Lessons in nanobody design against a PadR family regulator

The target is a PadR family transcriptional regulator from Alphaproteobacteria.

Target sequence: MTRTRVPSPQTKKILSALLDEGDRGDYGYELIRRLGIKSGTLYPILMRLADQGFMEAEWRDPSPPGRPPRQVYRLTARGVELARQNPPELGRNVRASTGPATA

Starting nanobody, numbered sequentially along the chain: QVQLQESGGGLVQAGGSLRLSCAASGSIDSFENLDWDRQAPGKQRELVATIPFIGIAEYADSVKGRFTISRDNAKNTVYLQMNSLKPEDTAVYYCNAREETPDDPEPNYWGQGTQVTVSS

Co-folded model of the target and the binder:
Amino acid sequence: MTRTRVPSPQTKKILSALLDEGDRGDYGYELIRRLGIKSGTLYPILMRLADQGFMEAEWRDPSPPGRPPRQVYRLTARGVELARQNPPELGRNVRASTGPATA
Amino acid sequence: QVQLQESGGGLVQAGGSLRLSCAASGSIDSFENLDWDRQAPGKQRELVATIPFIGIAEYADSVKGRFTISRDNAKNTVYLQMNSLKPEDTAVYYCNAREETPDDPEPNYWGQGTQVTVSS
């Protein structure tokens, strides 16, 4: 960690989602949908990750022609390391310590 | 909800400059992109410039090298610096913000517009 504090639960979820996408990255609206977080929570976290060198944004051509281009977000190498060191609780679901949890 | 208000429009001679401002009544942190669009009489509205919350701005080909979009997140304000203005830049300019949802990625918030008129 570059700081003495562990990333917030929301930040851990975002890091894990971006880690899963690898170099392809992910769109903001997909992160909102998949993680159930609001845009007002997502974008400030993404900005902090970018400022700290953990994430970067790239313009991607729109799938349907005539739409504006959209930002895709992906982890840097430092961001991948941060994500791997800080998995969310959901990522260790169904381990021996979880017992009979159905989800 | 966030309100957007444009200012800085007016009458200017060809070759001149104007700076447009778009002040938001609240935080712009929830918007992935803030855009300037324009609409000339009898024409379709077109994207002029877009600035993402994170990353590098993009421009319509017709304004590249002449217009610059920028933002001041602390002041919740977006700017459009317009240089080397041409009569074909005459239009109502709109600030707009996109609230990303899985179902509707279209811009959801629009200002009332500011008139820019470029005379010969």
């Amino acid at each position: 960690m570059t700081r003495t504090r562990v990333p917030s639960p929301q930040t851990k979820k975002i890091l894990s989602a971006l880690l899963d996408e690898g170099d392809r990255g992910d769109y903001g609206y997909e992160l909102i949908r998949r993680l159930g977080i609001k845009s007002g929570t997502l974008y400030p976290i993404l900005m902090r990750l970018a400022d700290q060198g953990f994430m970067e944004a790239e313009w991607r051509d729109p799938s349907p022609p005539g739409r504006p281009p959209r930002q895709v977000y992906r982890l840097t190498a430092r961001g991948v390391e941060l994500a791997r060191q800080n998995p969310p609780e959901l990522g260790r679901n169904v381990r021996a310590s979880t017992g009979p949890a159905t989800a | 909800q966030v309100q957007l208000q444009e200012s800085g429009g007016g009458l200017v001679q060809a070759g001149g400059s104007l700076r447009l401002s778009c002040a938001a009544s609240g935080s712009i942190d929830s918007f992935e992109n803030l855009d300037w669009d324009r609409q000339a009489p009898g024409k379709q509205r077109e994207l002029v410039a877009t600035i993402p919350f994170i990353g590098i701005a993009e421009y319509a080909d017709s304004v590249k090298g002449r217009f610059t979009i920028s933002r001041d997140n602390a002041k919740n304000t977006v700017y459009l610096q317009m240089n080397s203005l041409k009569p074909e830049d005459t239009a109502v300019y709109y600030c707009n913000a996109r609230e990303e949802t899985p179902d509707d990625p279209e811009p959801n918030y629009w200002g009332q517009g500011t008139q820019v008129t470029v005379s010969s």

All structures and binding effects here are computed predictions; none come from measurements.

Q: In the nanobody's CDR1, Glu32 hydrogen-bonds to target Tyr43, Tyr73 and the backbone of Gln71. Should we expect E32D to boost binding?

A: No, expect a decline. The variant cannot be placed reliably on the target. Aspartate keeps the charge but is one carbon shorter, so it may fall short of these partners in this design.

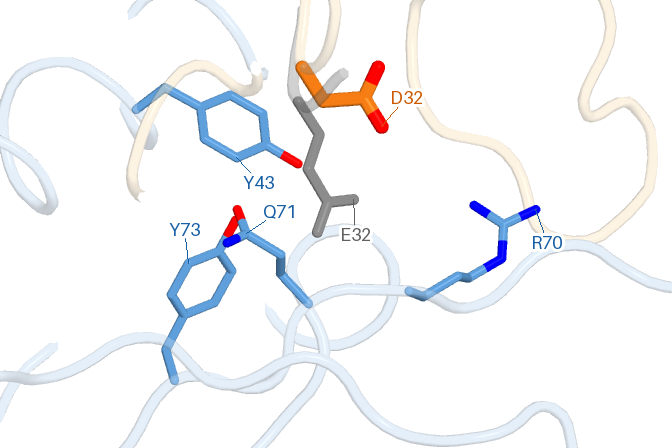
E32D beside target Tyr43, Gln71 and Tyr73, with the old side chain gray, the new one orange and target residues blue. These views use one predicted model apiece and draw its polar contacts as dashes; the text follows the consensus of the predictions, so the two can differ.

Q: Glu58, in CDR2, rests against target Trp59. Up, down, or flat: predicted binding after E32D+E58D, which shortens both glutamates?

A: Down. Again no dependable binding position emerges. E32D already does this alone, so we learn little about Asp58.

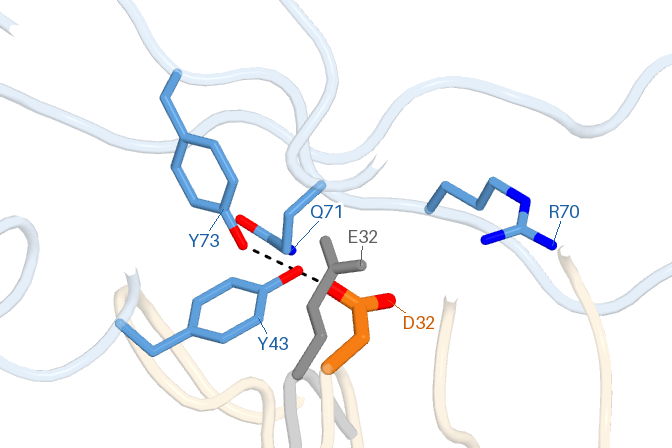
E32D with target Tyr43, Arg70, Gln71 and Tyr73.

Q: CDR2 meets target Trp59 through the side chains of Thr50 and Glu58 and a backbone hydrogen bond from Ile56. Does T50D+I56L+E58D confer improved recognition in the model?

A: No, predicted recognition worsens, and the placement is uncertain. Short carboxylates may cover an indole ring poorly, though no single mutation can be blamed.

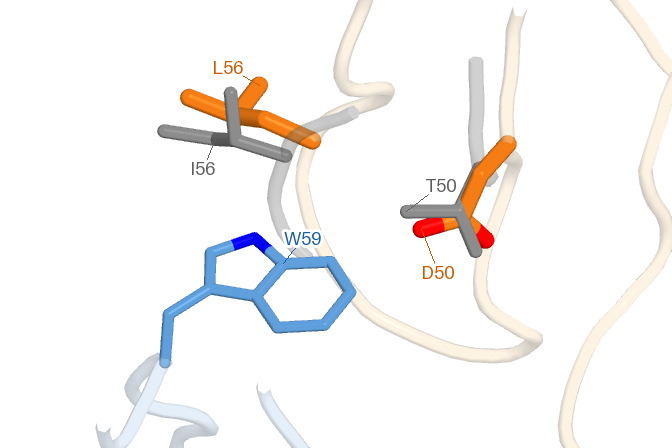
T50D and I56L near target Trp59.

Q: The backbone of CDR1's Ser30 bonds to target Ser39. In CDR2, Phe53 touches target Tyr43 and Met47, while Ile54 touches Leu46, Met47 and Tyr73 and bonds to Gln71 through its backbone. Should we expect a boost from S30I+F53S+I54T?

A: No, a decline is likely, with no trustworthy complex to inspect. Putting small hydroxyl side chains at 53 and 54 plausibly strips away cover from a greasy patch.

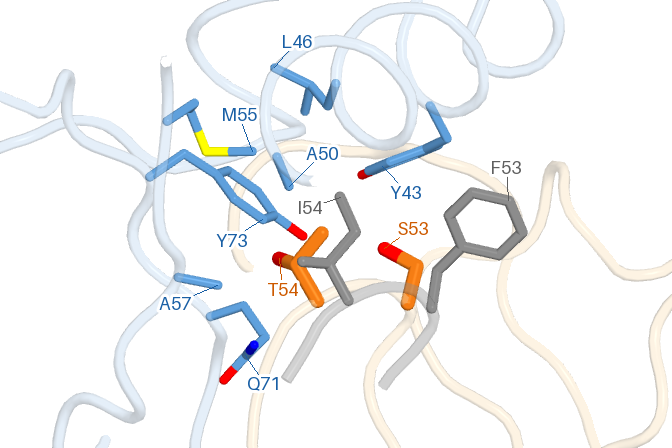
F53S and I54T, laid onto the earlier design's pose, near target Tyr43, Leu46 and Tyr73.

Q: CDR2's Pro52 lies against target Trp59 and Gln71, and Glu58 against Trp59. Up, down, or flat: predicted binding after P52S+E58Y?

A: Up, and both mutations are carried forward. Ser52 only grazes Gln71, but Tyr58 reaches target Pro69. The binder's Ile56 also settles against Trp59, while its Ile54 leaves Leu46. Aromatic rings pair well with proline, which may explain the gain, though serine could also help by relaxing the loop.

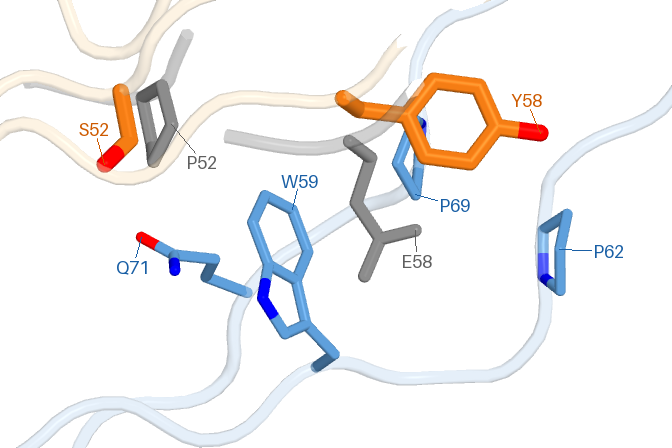
P52S and E58Y with target Trp59, Pro69 and Gln71.

Q: In this new best design, Phe53 contacts target Tyr43, Leu46, Met47 and Tyr73. Does F53V confer improved recognition?

A: Yes, recognition is predicted to improve, and Val53 stays. It retains only Tyr43 and Met47, but the binder's Ser52 closes in on target Gln71 and its Ile54 on target Ala57. A compact hydrophobic side chain probably lets the neighbouring residues sit better.

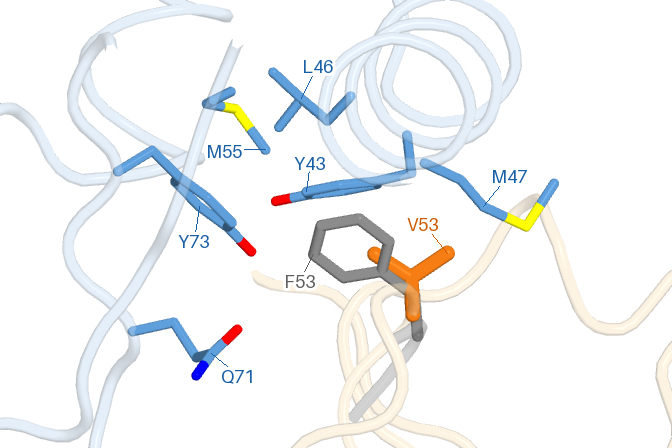
F53V among target Tyr43, Leu46, Met47 and Tyr73.

Q: The binder's Ile54 now touches target Ala50 and Ala57, and its Tyr58 touches Trp59 and Pro69. Should we expect I54W+Y58F to strengthen binding?

A: No, expect it to weaken. Trp54 spreads across target Leu46, Met47, Ala50, Met55 and Ala57 and hydrogen-bonds to Tyr73, while Phe58 shifts toward Arg67, Pro68 and Pro69. However, binder positions 50, 52 and 58 all lose Trp59. The bulky ring may lever CDR2 out of place, although the missing tyrosine hydroxyl could matter too.

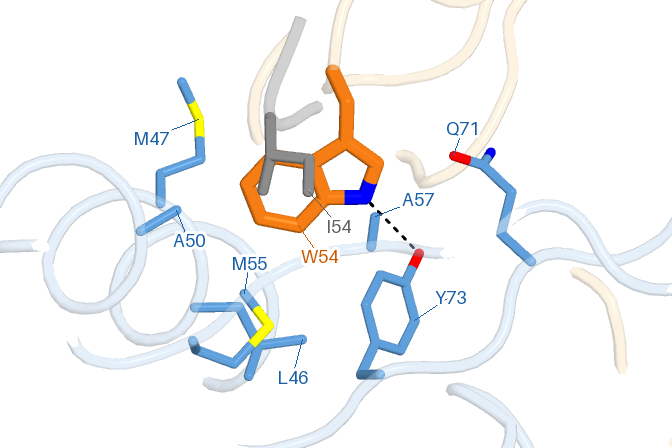
I54W amid target Leu46, Met47, Ala50, Met55, Ala57 and Tyr73.

Q: In the best design so far, Glu32 bonds to target Tyr43 and Tyr73, and Thr50 leans on Trp59. Up, down, or flat: predicted binding after E32K+T50Y?

A: Sharply down, with no reliable docking. Lysine cannot accept hydrogen bonds from tyrosine hydroxyls, and a large ring at 50 may crowd Trp59. Either could be responsible.

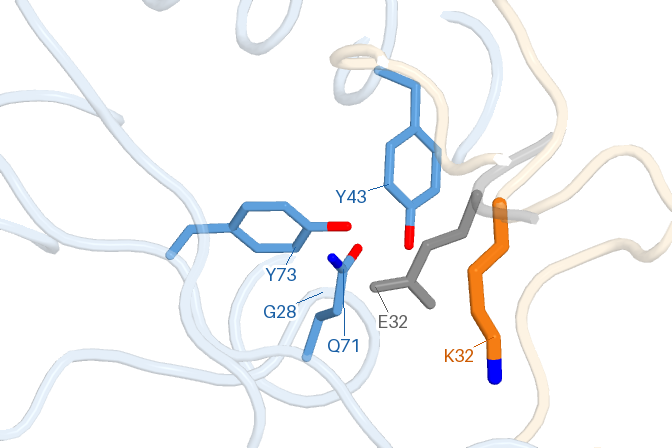
E32K near target Tyr43, Gln71 and Tyr73.

Q: In CDR3, Glu100 forms a salt bridge with target Arg70, while Pro107 has no lasting contact. Does E100D+P107R confer improved recognition?

A: Yes, modelled recognition improves, and both are kept. Asp100 preserves the salt bridge and adds a hydrogen bond to target Tyr43, though the binder's Leu47 loses Pro68 and its Glu99 loses a bond to Ser39. The shorter acid may fit this spot better. Arg107 finds no regular partner here, but could influence the loop's shape.

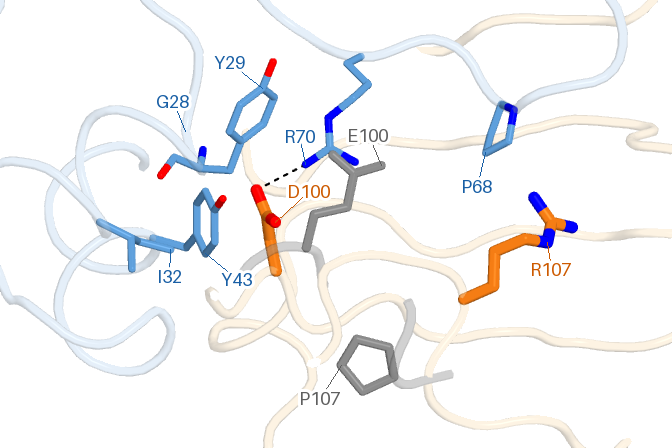
E100D and P107R, with target Tyr29, Tyr43 and Arg70.

Q: CDR1's Asp29 touches target Met47. In CDR3, Asp100 engages Tyr43 and Arg70, and Pro105 skims Arg70. Should we expect D29N+D100T+P105R to boost binding?

A: No, expect little change, so the variant is not adopted. Asn29 keeps Met47, Thr100 trades its polar bonds for contact with target Tyr29, and Arg105 brushes Arg67. The binder's Asp104 gains a salt bridge to Arg67 and its Glu99 recovers Ser39, perhaps offsetting the losses.

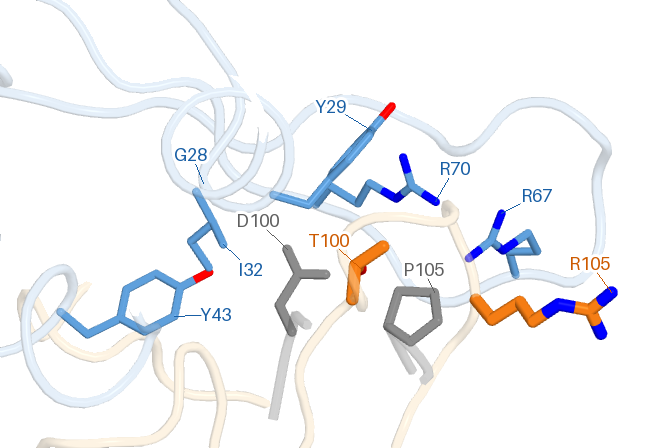
D100T and P105R near target Tyr29, Tyr43, Arg67 and Arg70.

Q: The binder's Val53 sits against target Tyr43 and Met47, CDR3's Pro102 touches target Ile32, and Arg107 remains unengaged. Up, down, or flat: predicted binding after V53R+P102L+R107N?

A: Far down. Leu102 reaches target Tyr29 and Arg33, and Asn107 stays free. Arg53 keeps Tyr43 but loses Met47, as does the binder's Asp29. A long, charged side chain on this hydrophobic patch is a reasonable suspect, though it is not tested alone.

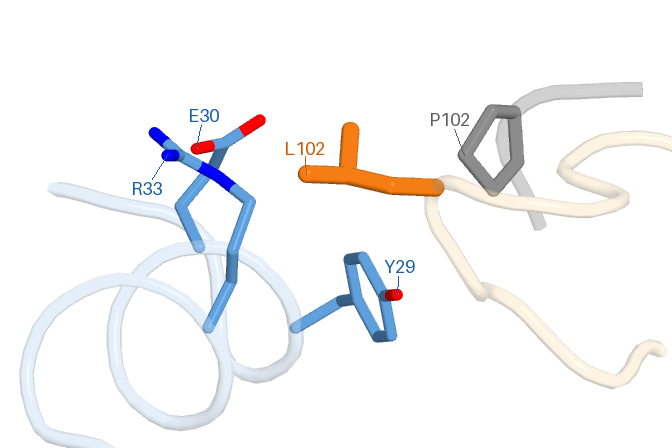
P102L near target Tyr29, Glu30 and Arg33, with the old binder laid onto the new pose.

Q: Ser52 now touches target Trp59 and hydrogen-bonds to Gln71, Tyr58 spans Trp59 and Pro69, and Arg107 has no fixed partner. Does S52G+Y58T+R107K confer improved recognition?

A: No, computed recognition worsens. Gly52 has no hydroxyl to offer Gln71, Thr58 keeps Trp59 without reaching Pro69, and Lys107 makes no stable contact. Trimming both CDR2 side chains probably loosens the fit.

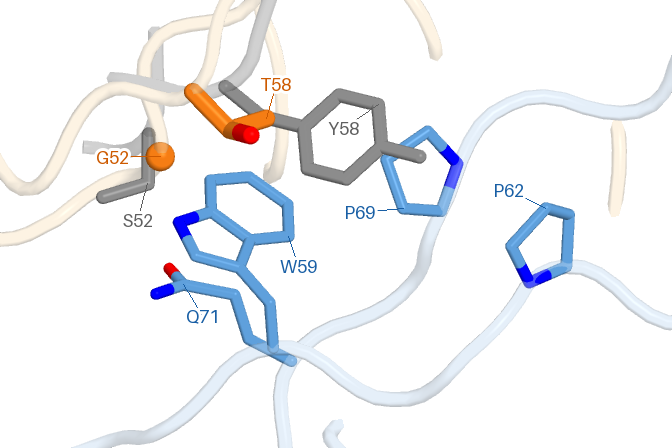
S52G and Y58T beside target Trp59, Pro69 and Gln71.

Q: CDR1's Phe31 makes only glancing contact with target Tyr43. Should we expect F31L to help binding?

A: No, expect a decline. Leu31 has no persistent target contact, and the binder's Asp29 slips off Met47. The phenylalanine may support the shape of CDR1, a role that interface contacts alone would not reveal.

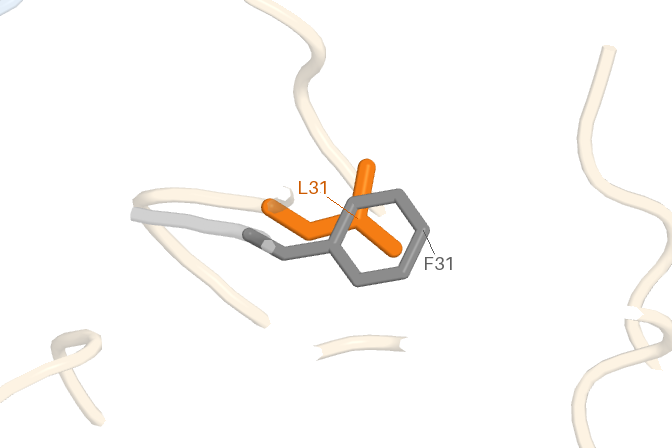
F31L, with no target residue close enough to be drawn.

Q: In CDR2, Ile56 rests on target Trp59 and the binder's Ala57 bonds to it through the backbone. CDR3's Glu99 just reaches target Ser39. Up, down, or flat: predicted binding after I56D+A57T+E99D?

A: Up, and all three join the best design so far. Asp56 stays against Trp59 and adds a hydrogen bond to Gln71, while Thr57 keeps the backbone bond. Asp99 bonds to Ser39 and touches Tyr43. Short acids seem well placed to meet these polar groups, though the credit cannot be divided.

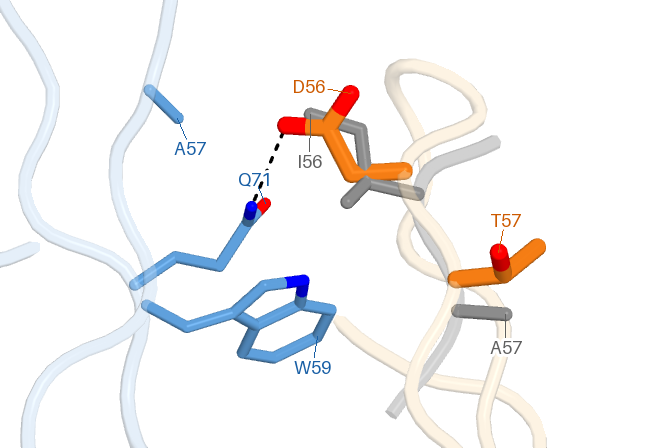
I56D and A57T with target Ala57, Trp59 and Gln71.

Q: Glu32 still bonds to target Tyr43 and Tyr73, Val53 touches Tyr43 and Met47, and Tyr58 covers Trp59 and Pro69. Does E32N+V53S+Y58K confer improved recognition?

A: No, predicted recognition is much worse. Yet Asn32 keeps both hydrogen bonds, Lys58 keeps both partners, and Ser53 gains a bond to Tyr73. The binder's Ser53 and Asp29 do lose Met47, but contacts hardly explain so large a fall. The lost charge at 32 or the lost hydrophobic surface may matter.

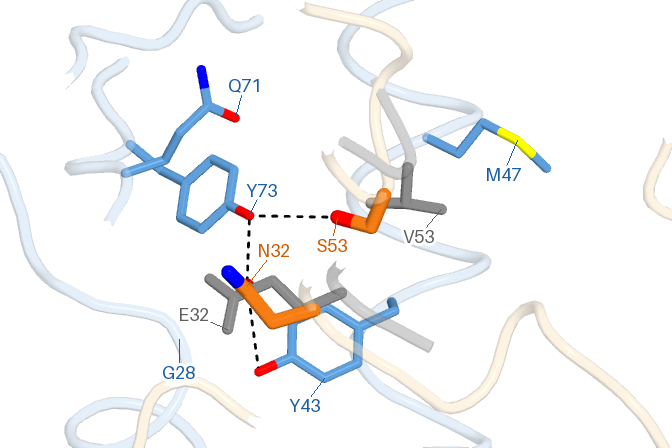
E32N and V53S near target Tyr43, Met47 and Tyr73.

Q: Glu32 holds those same target tyrosines, with CDR2 and CDR3 now much changed from the start. Should we expect E32D alone to boost binding here?

A: No, expect essentially no change, and Glu32 stays. Asp32 bonds to Tyr73 and touches Tyr43 without bonding to it. This mutation hurt the starting design, so the improved contacts elsewhere presumably now make up for its shorter reach.

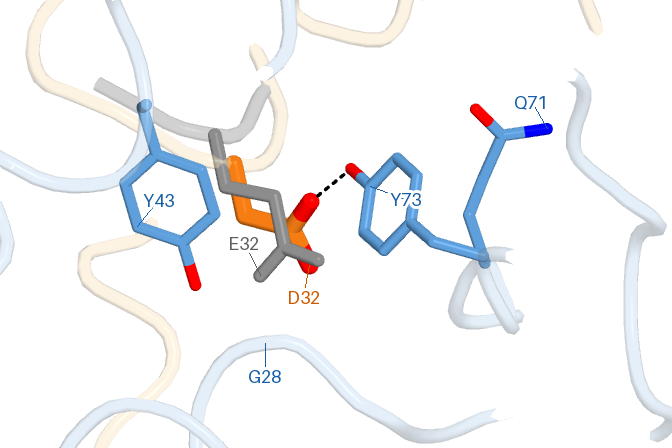
E32D beside target Tyr43, Gln71 and Tyr73.

Q: In CDR1, Asp29 lies against target Met47, and Glu32 bonds to Tyr43 and Tyr73. Up, down, or flat: predicted binding after D29S+E32N?

A: Steeply down. Ser29 only brushes target Tyr43, Pro44 and Met47. Asn32 makes the same contacts as the tolerated Asp32, which points to the loss of negative charge, the weaker hold at 29, or both.

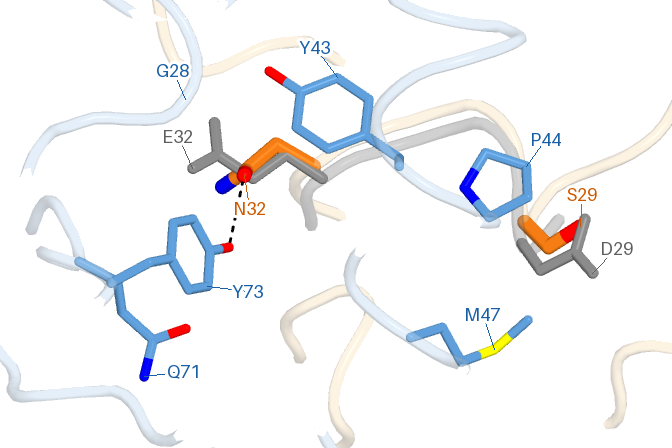
D29S and E32N with target Tyr43, Pro44, Met47 and Tyr73.

The best design overall carries P52S+F53V+I56D+A57T+E58Y+E99D+E100D+P107R. It is predicted to bind far better than the start, with a confidently modelled interface.

Final sequence: QVQLQESGGGLVQAGGSLRLSCAASGSIDSFENLDWDRQAPGKQRELVATISVIGDTYYADSVKGRFTISRDNAKNTVYLQMNSLKPEDTAVYYCNARDDTPDDPERNYWGQGTQVTVSS

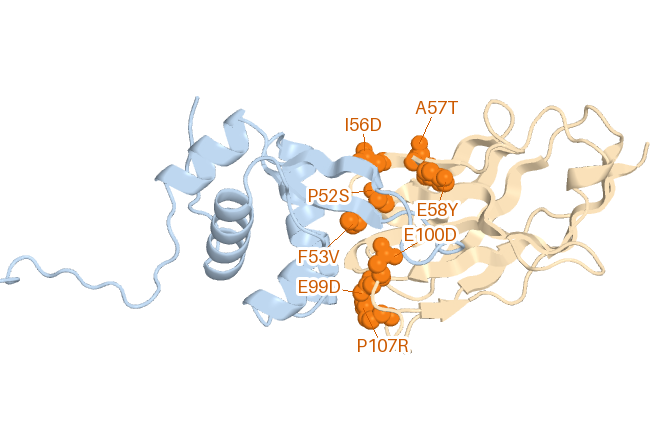
The whole final complex, with the target pale blue, the binder pale orange and side chains that differ from the start as orange spheres.

So what does this target want? The predictions favor a CDR2 fitted closely around target Trp59, with the binder's Thr50 against the ring, a backbone bond from position 57, and Tyr58 extending to Pro69. Small polar side chains, Ser52 and Asp56, suit target Gln71. Next door, moderate hydrophobic residues fare best: Val53 against target Tyr43 and Met47, and Ile54 against Ala50, Met55, Ala57 and Tyr73.

In CDR1, they favor an acid at 32 for target Tyr43 and Tyr73, with glutamate the safer choice, along with Phe31 and a residue at 29 that holds Met47. In CDR3, they favor short acids at 99 and 100. In the final model, Asp99 and Arg107 bond to target Ser39, while Asp100 simply rests against Arg70.

The predictions argue against removing the charge at 32, putting polar or charged residues at 53, adding bulk at 50 or 54, and replacing Tyr58, although each of these is seen only alongside other mutations. More contacts do not by themselves bring better predicted binding.